Engineer: One valine stands out in this site, on a strand flanked by helices. The target is a DUF559 domain-containing protein from Stieleria neptunia, and the binder is a nanobody, each numbered sequentially along its chain.

Target: MLRNRRCRNQKFRREYPIAPYTVDFCCVDLKLIVEVDGKQLQTDEGRQYDQRRDQYLAEQGYQVVRIPGYEALRNPAAVRHQIEHAIDALL

Starting nanobody: QVQLVESGGGLVQAGGSLRLSCAASERTLSNFGMGWFRQAPGKEREFVAAISRSGRRTDYADSVKGRFTISRDNNKNTISLQMNSLKPEDTAVYYCAALFLLNRWKEESGYDHWGQGTQVTVSS

Predicted structure:
Amino acid sequence: MLRNRRCRNQKFRREYPIAPYTVDFCCVDLKLIVEVDGKQLQTDEGRQYDQRRDQYLAEQGYQVVRIPGYEALRNPAAVRHQIEHAIDALL
Amino acid sequence: QVQLVESGGGLVQAGGSLRLSCAASERTLSNFGMGWFRQAPGKEREFVAAISRSGRRTDYADSVKGRFTISRDNNKNTISLQMNSLKPEDTAVYYCAALFLLNRWKEESGYDHWGQGTQVTVSS
């Protein structure tokens, strides 16, 4: 849960569609995406897909916090802090 | 799509000042955090300064803190870098960039749109 004093009531939607893609979490009001990356494809095709997706999301005005999946499990306090910092940067 | 154009570079003597500007065509910068990076010949591009979307938060590389000031004017759709007390070590191509990864705003990989760069040369 996000604990920023100006943003602690920010609503995140899970598995939010930004066609043609879906993102893990999105705060629609701030155009903030939070993604927990468990695995990244290391093929040329996987890298090209990720680049196109990132470019599209940026062109639509979204900004992203990208968290390694192992960090989300091991250190949820640090992850919460990163998300709060990102919300604060958008305010 | 965001296109960023830097201006204001040039030749200046050590101790002097320059003000760089970054403008976007066709898009408002007010939706993005922004940063300045620089690259000297034969070196990697390095972080200089960043400013949040709102302008309320800033950060600087230690080497420029106290001498450089990043600012934004969202009404004019620009960001600026005021560079005072310039040193020969500040000689580089300076790039503005639009922030994408908010938790990486001091890292090149956190930015997805880059300007063409403007040369700053500081003579001793």
């Amino acid at each position: 849960m996000l604990r920023n004093r100006r943003c602690r009531n920010q609503k995140f939607r899970r598995e939010y569609p930004i066609a043609p893609y879906t993102v893990d979490f999105c705060c629609v009001d701030l155009k903030l995406i939070v993604e927990v990356d468990g695995k990244q494809l290391q093929t040329d095709e996987g890298r090209q897909y990720d680049q196109r997706r990132d470019q599209y999301l940026a062109e639509q005005g979204y900004q992203v916090v990208r968290i390694p999946g192992y960090e989300a499990l091991r250190n949820p306090a640090a992850v919460r802090h990163q998300i709060e910092h990102a919300i604060d940067a958008l305010l | 799509q965001v296109q960023l154009v830097e201006s204001g570079g040039g030749l200046v003597q050590a101790g002097g000042s320059l003000r760089l500007s970054c403008a976007a065509s066709e898009r408002t910068l007010s939706n993005f955090g922004m940063g300045w990076f620089r690259q000297a010949p034969g070196k990697e591009r390095e972080f200089v300064a960043a400013i949040s979307r709102s302008g309320r938060r800033t950060d600087y590389a230690d080497s420029v803190k106290g001498r450089f000031t990043i600012s934004r004017d969202n009404n004019k759709n620009t960001i600026s870098l005021q560079m005072n007390s310039l040193k020969p070590e500040d000689t580089a191509v300076y790039y503005c960039a639009a922030l994408f990864l908010l938790n990486r705003w001091k890292e090149e990989s956190g930015y997805d749109h880059w300007g063409q760069g403007t040369q700053v040369t500081v003579s001793s």

Analyst: That is target V64, whose backbone hydrogen-bonds with the backbones of binder F100 and L102 in CDR3. CDR2 lies against the target's C-terminal end, and CDR1 near target Q63. All structures and outcomes here come from a predictive model, so real binding may differ.

Engineer: What does L102→S do in CDR3?

Analyst: The mutant is predicted to bind far worse, with no reliable pose. Leucine rests against target Q63, A86 and L90, and serine is probably too small and polar to fill that space.

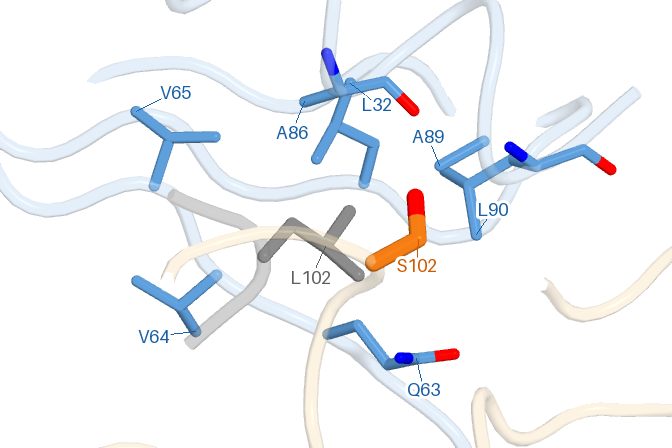
L102→S overlaid on the earlier pose near target Q63, A86 and L90, with the old side chain gray, the new orange and target residues blue. The close-ups each come from a single predicted structure, whose polar contacts are dashed; the discussion ignores those that don't recur across predictions.

Engineer: And L99→Y, in the same loop?

Analyst: It ranks lower, and its placement is uncertain. L99 bonds to target Q63 through its backbone, so the contacts don't explain why the side chain matters.

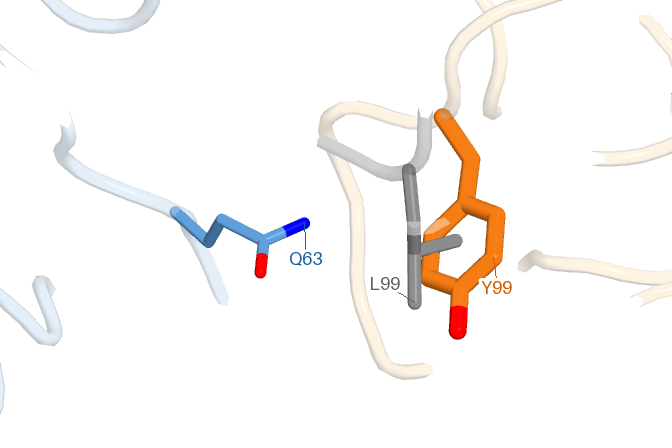
L99→Y beside target Q63.

Engineer: What about G33→Y in CDR1?

Analyst: The modelled interaction gets weaker, and no dependable pose emerges. Glycine only grazes target Q63, and a large ring may not fit there.

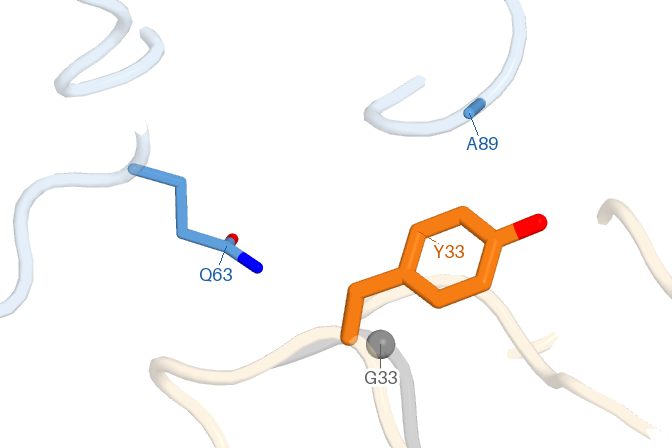
G33→Y with target Q63 and A89.

Engineer: How does F100→I + L101→N fare?

Analyst: It is a poorer predicted binder, without a settled pose. F100 normally covers target D54, L57, A58 and V64, while L101 lies on V64 and R66. Losing either the ring or the nonpolar leucine could be responsible.

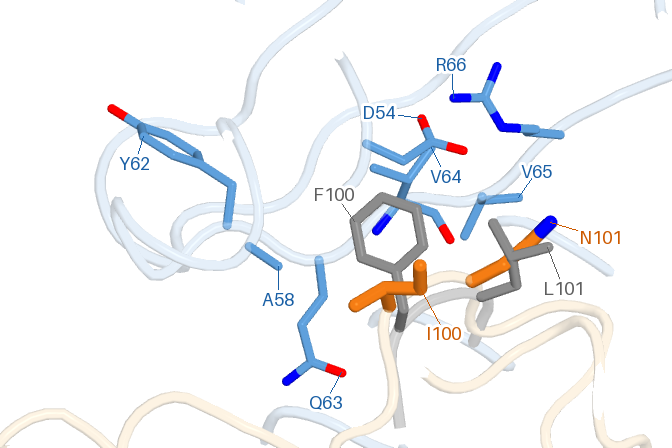
F100→I + L101→N with target D54, A58, V64 and R66.

Engineer: And L101→F alone?

Analyst: That is predicted to be deleterious, and the pose is unreliable. Phenylalanine is hydrophobic too, so leucine's shape may be what suits target V64 and R66.

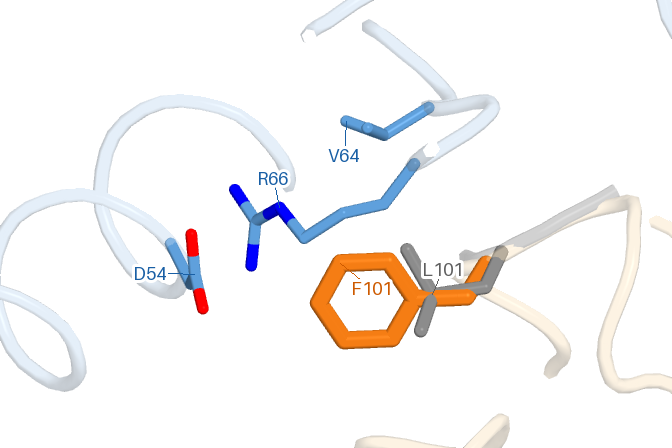
L101→F with target D54, V64 and R66.

Engineer: What happens with R57→K in CDR2?

Analyst: It is predicted to be neutral. Arginine lies against target H85 and A89, whereas lysine, also positive, touches D88. The starting design remains the incumbent.

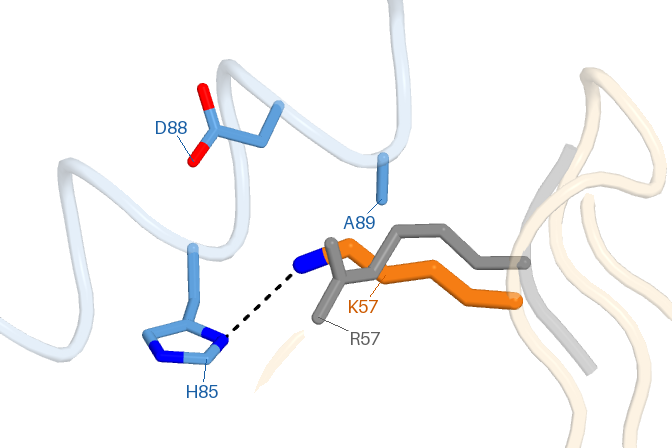
R57→K with target H85, D88 and A89.

Engineer: What about F100→Y?

Analyst: The ranking is about the same, so it isn't kept. Tyrosine retains the V64 backbone bond and most of the packing, gains hydrogen bonds to target D54 and R66, and loses target L57. The new bonds may only repay the cost of taking a polar group out of water.

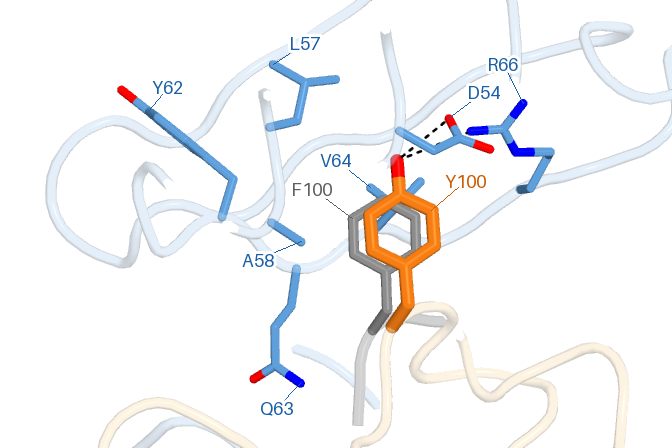
F100→Y with target D54, L57, V64 and R66.

Engineer: And F100→N?

Analyst: It is predicted to bind worse and cannot be placed with confidence. Since tyrosine is tolerated, the patch around target A58 and V64 seems to need a broad ring, which asparagine lacks.

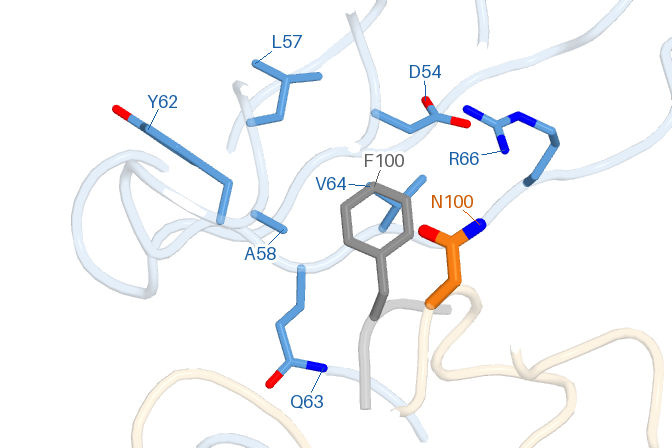
F100→N with target D54, L57, A58 and V64.

Engineer: What does R56→F do in CDR2?

Analyst: The mutant ranks lower, with an uncertain pose. Arginine only brushes target L91. Its positive charge might suit the nearby chain end, but that slight contact explains little.

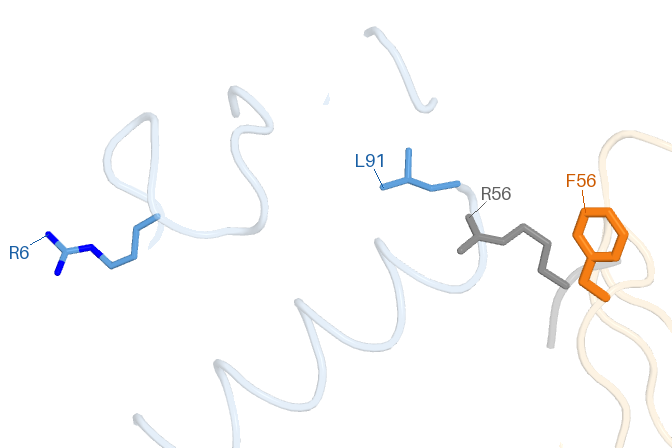
R56→F with target R6 and L91.

Engineer: And R53→S + R56→E?

Analyst: The modelled interaction gets weaker, and no convincing pose remains. R53 lies on target L90 and bonds to its backbone, a reach serine probably lacks. Position 56 also reverses its charge, so I can't assign the blame.

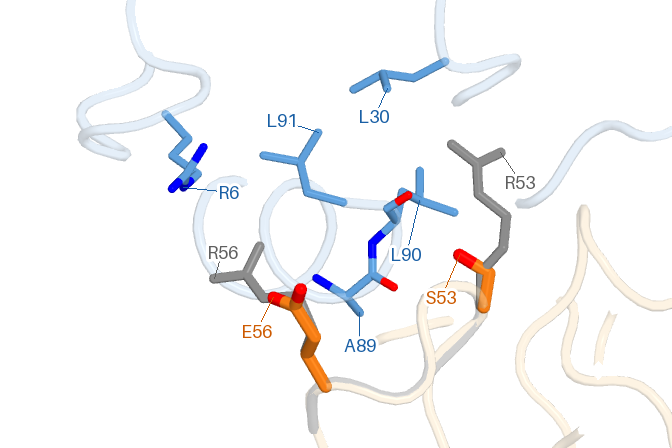
R53→S + R56→E overlaid on the earlier pose near target L90 and L91.

Engineer: How about R57→L?

Analyst: This is a better predicted binder and becomes the incumbent. Leucine keeps target H85 and A89 and adds D88, while binder W105 now meets H85. Lysine gave no gain, so a compact nonpolar side chain probably suits this helix face better than a positive one.

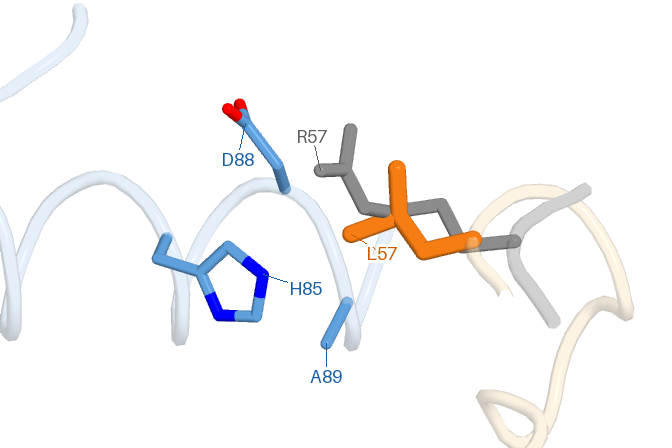
R57→L with target H85, D88 and A89.

Engineer: What does binder S54→Y do on top of that?

Analyst: It is predicted to be beneficial and is carried forward. In the incumbent, serine hardly reaches target A89 and L91. Tyrosine settles against L91, plausibly shielding that leucine from water.

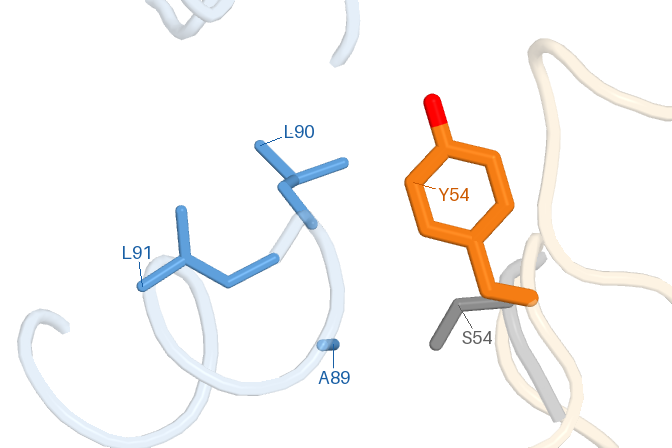
S54→Y with target A89, L90 and L91.

Engineer: And binder F32→K + R53→Y?

Analyst: The pair ranks lower than the incumbent. Lysine still lies against target Q63, as phenylalanine does. Tyrosine gives up arginine's packing and hydrogen bond at L90 and only skims A89. That points toward position 53, though neither mutation is isolated.

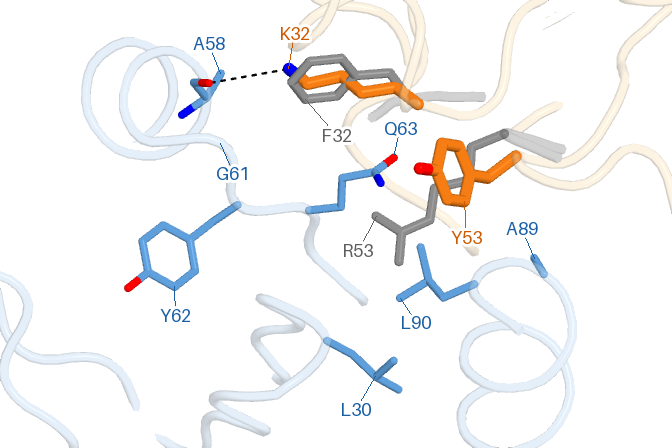
F32→K + R53→Y with target Q63, A89 and L90.

Engineer: What about D112→M in CDR3?

Analyst: The modelled interaction gets much stronger, making this the incumbent. Aspartate has only a glancing contact with target A58, while methionine lies along target D54 and Q55. Likely it both adds packing and removes a negative charge near D54. The gain comes despite binder R53 losing its bond to the L90 backbone.

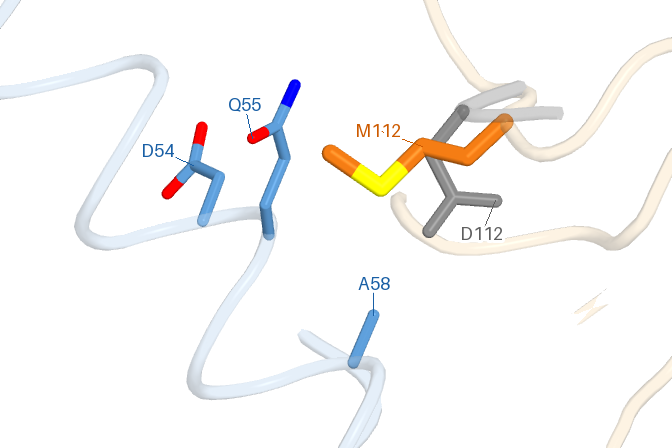
D112→M with target D54, Q55 and A58.

Engineer: How does S52→F + L101→F do?

Analyst: It is predicted to bind worse. In CDR2, F52 adds target H85 to serine's A89 contact. F101 keeps V64 and R66, and binder F100 gains Q63. Extra contact is no guarantee of a better fit. L101→F ranks lower alone on the starting design, so it may be the cause here.

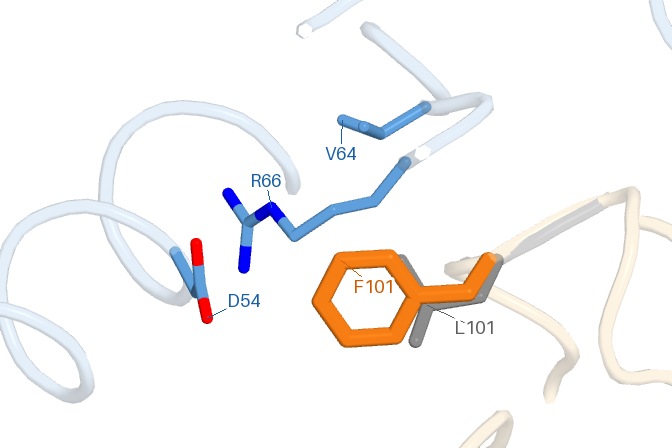
The L101→F half of the pair, with target D54, V64 and R66.

Engineer: And R53→I + R56→D?

Analyst: That is a far poorer predicted binder. In the incumbent, R53 bonds to the backbones of target L30 and A89 and lies on L90, while R56 rests on L91. Isoleucine only grazes A89 and L90, and aspartate has no lasting contact. Binder S52, Y54 and L57 also lose packing, although Y54 gains a bond to L91 and binder H113 reaches A58. The pair seems to loosen CDR2 broadly.

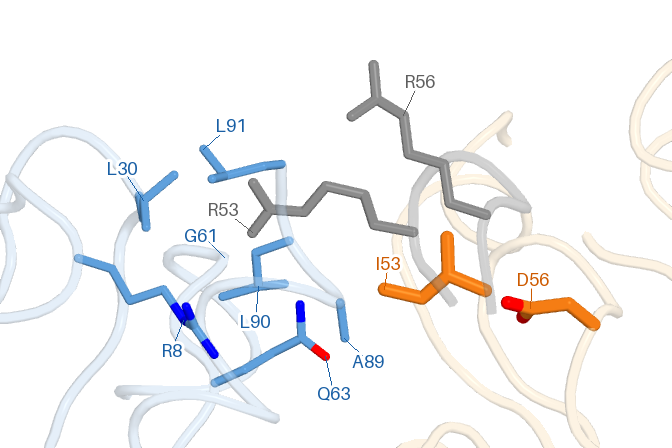
R53→I + R56→D with target L30, A89, L90 and L91.

Engineer: What does N31→S do in CDR1?

Analyst: Predicted binding is essentially unchanged, so the incumbent stays. Asparagine scarcely touches target Q63. With serine the backbone bonds to it, which apparently isn't enough.

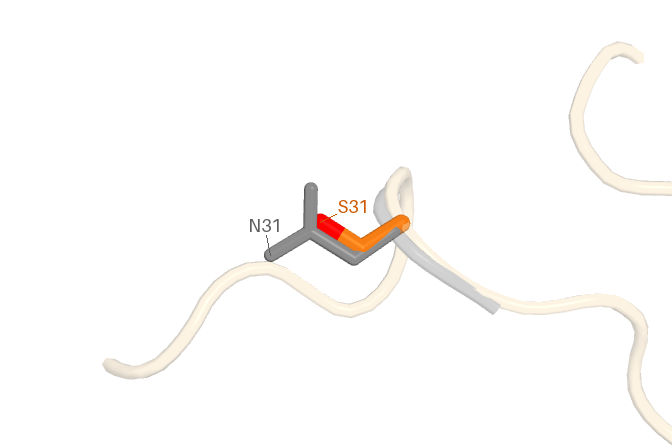
N31→S, with no target residue close enough to draw.

Engineer: And L102→R?

Analyst: It ranks far lower, with no trustworthy pose. Arginine brings length and charge to leucine's place against target Q63, A86 and L90. Together with serine, it suggests this spot needs a nonpolar side chain of about leucine's size.

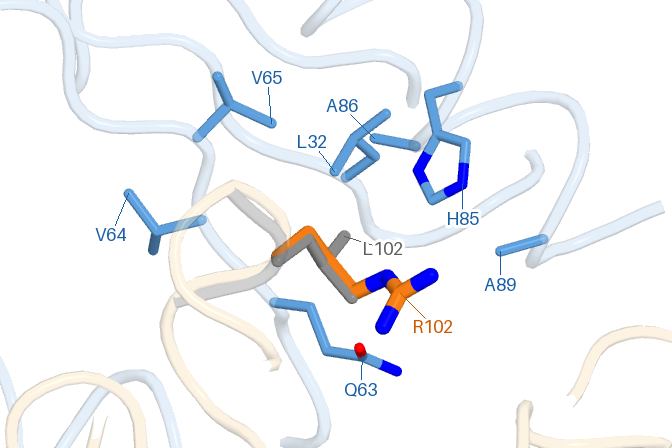
L102→R with target Q63, V64, A86 and A89.

Engineer: What about N31→T + G33→V?

Analyst: The mutant is predicted to bind better and becomes the incumbent. Both positions go from grazing target Q63 to bonding with it through their backbones, and binder W105 gains A89. These small branched residues may steady CDR1, with valine fitting where tyrosine seemingly doesn't, but neither can be credited alone.

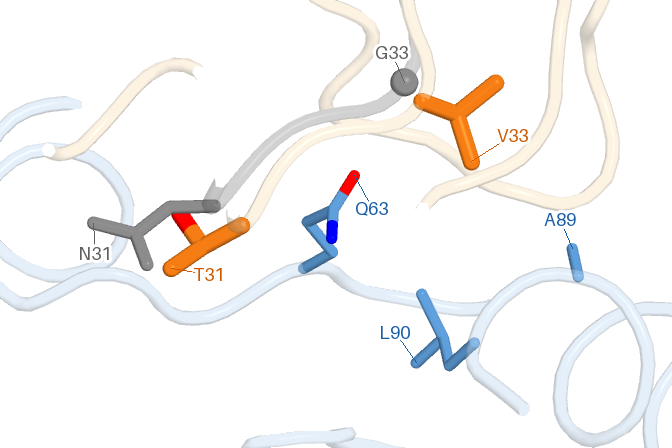
N31→T + G33→V with target Q63, A89 and L90.

Engineer: Which design is best overall?

Analyst: The one carrying N31→T + G33→V + S54→Y + R57→L + D112→M. It ranks far higher than the start, and its predicted interface is confident.

Final nanobody: QVQLVESGGGLVQAGGSLRLSCAASERTLSTFVMGWFRQAPGKEREFVAAISRYGRLTDYADSVKGRFTISRDNNKNTISLQMNSLKPEDTAVYYCAALFLLNRWKEESGYMHWGQGTQVTVSS

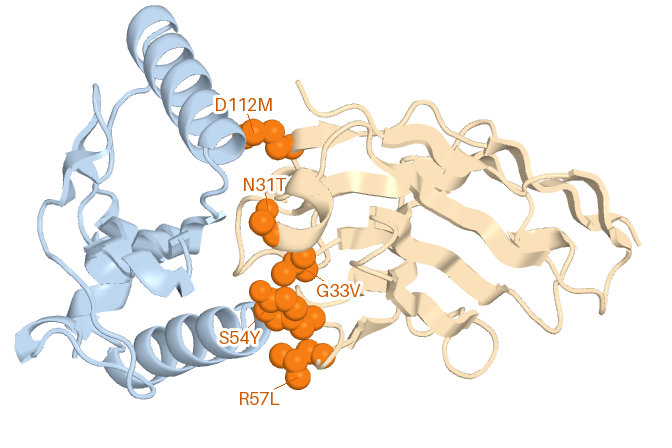
The final complex, target pale blue and binder pale orange, with side chains that differ from the start as orange spheres.

Engineer: So what does this target want from a binder?

Analyst: The predictions favor a CDR3 paired with the backbone at target V64, with an aromatic ring at binder 100 and leucines at 101 and 102. Binder N103, never varied, bonds to target R66 and Q82.

Around that core they favor nonpolar packing on the helices: binder M112 on target D54, Q55 and A58, binder L57 on target D88 and A89, and binder Y54 on target L90 and L91. They also favor keeping the binder's arginines at 53 and 56, though 53 is only changed in pairs, and small branched residues together at 31 and 33, whose backbones bond to target Q63.

They disfavor polar or charged side chains at binder 102, a small polar one at 100, and aromatic rings at 33, 56, 99 or 101. An added hydrogen bond alone need not improve predicted binding.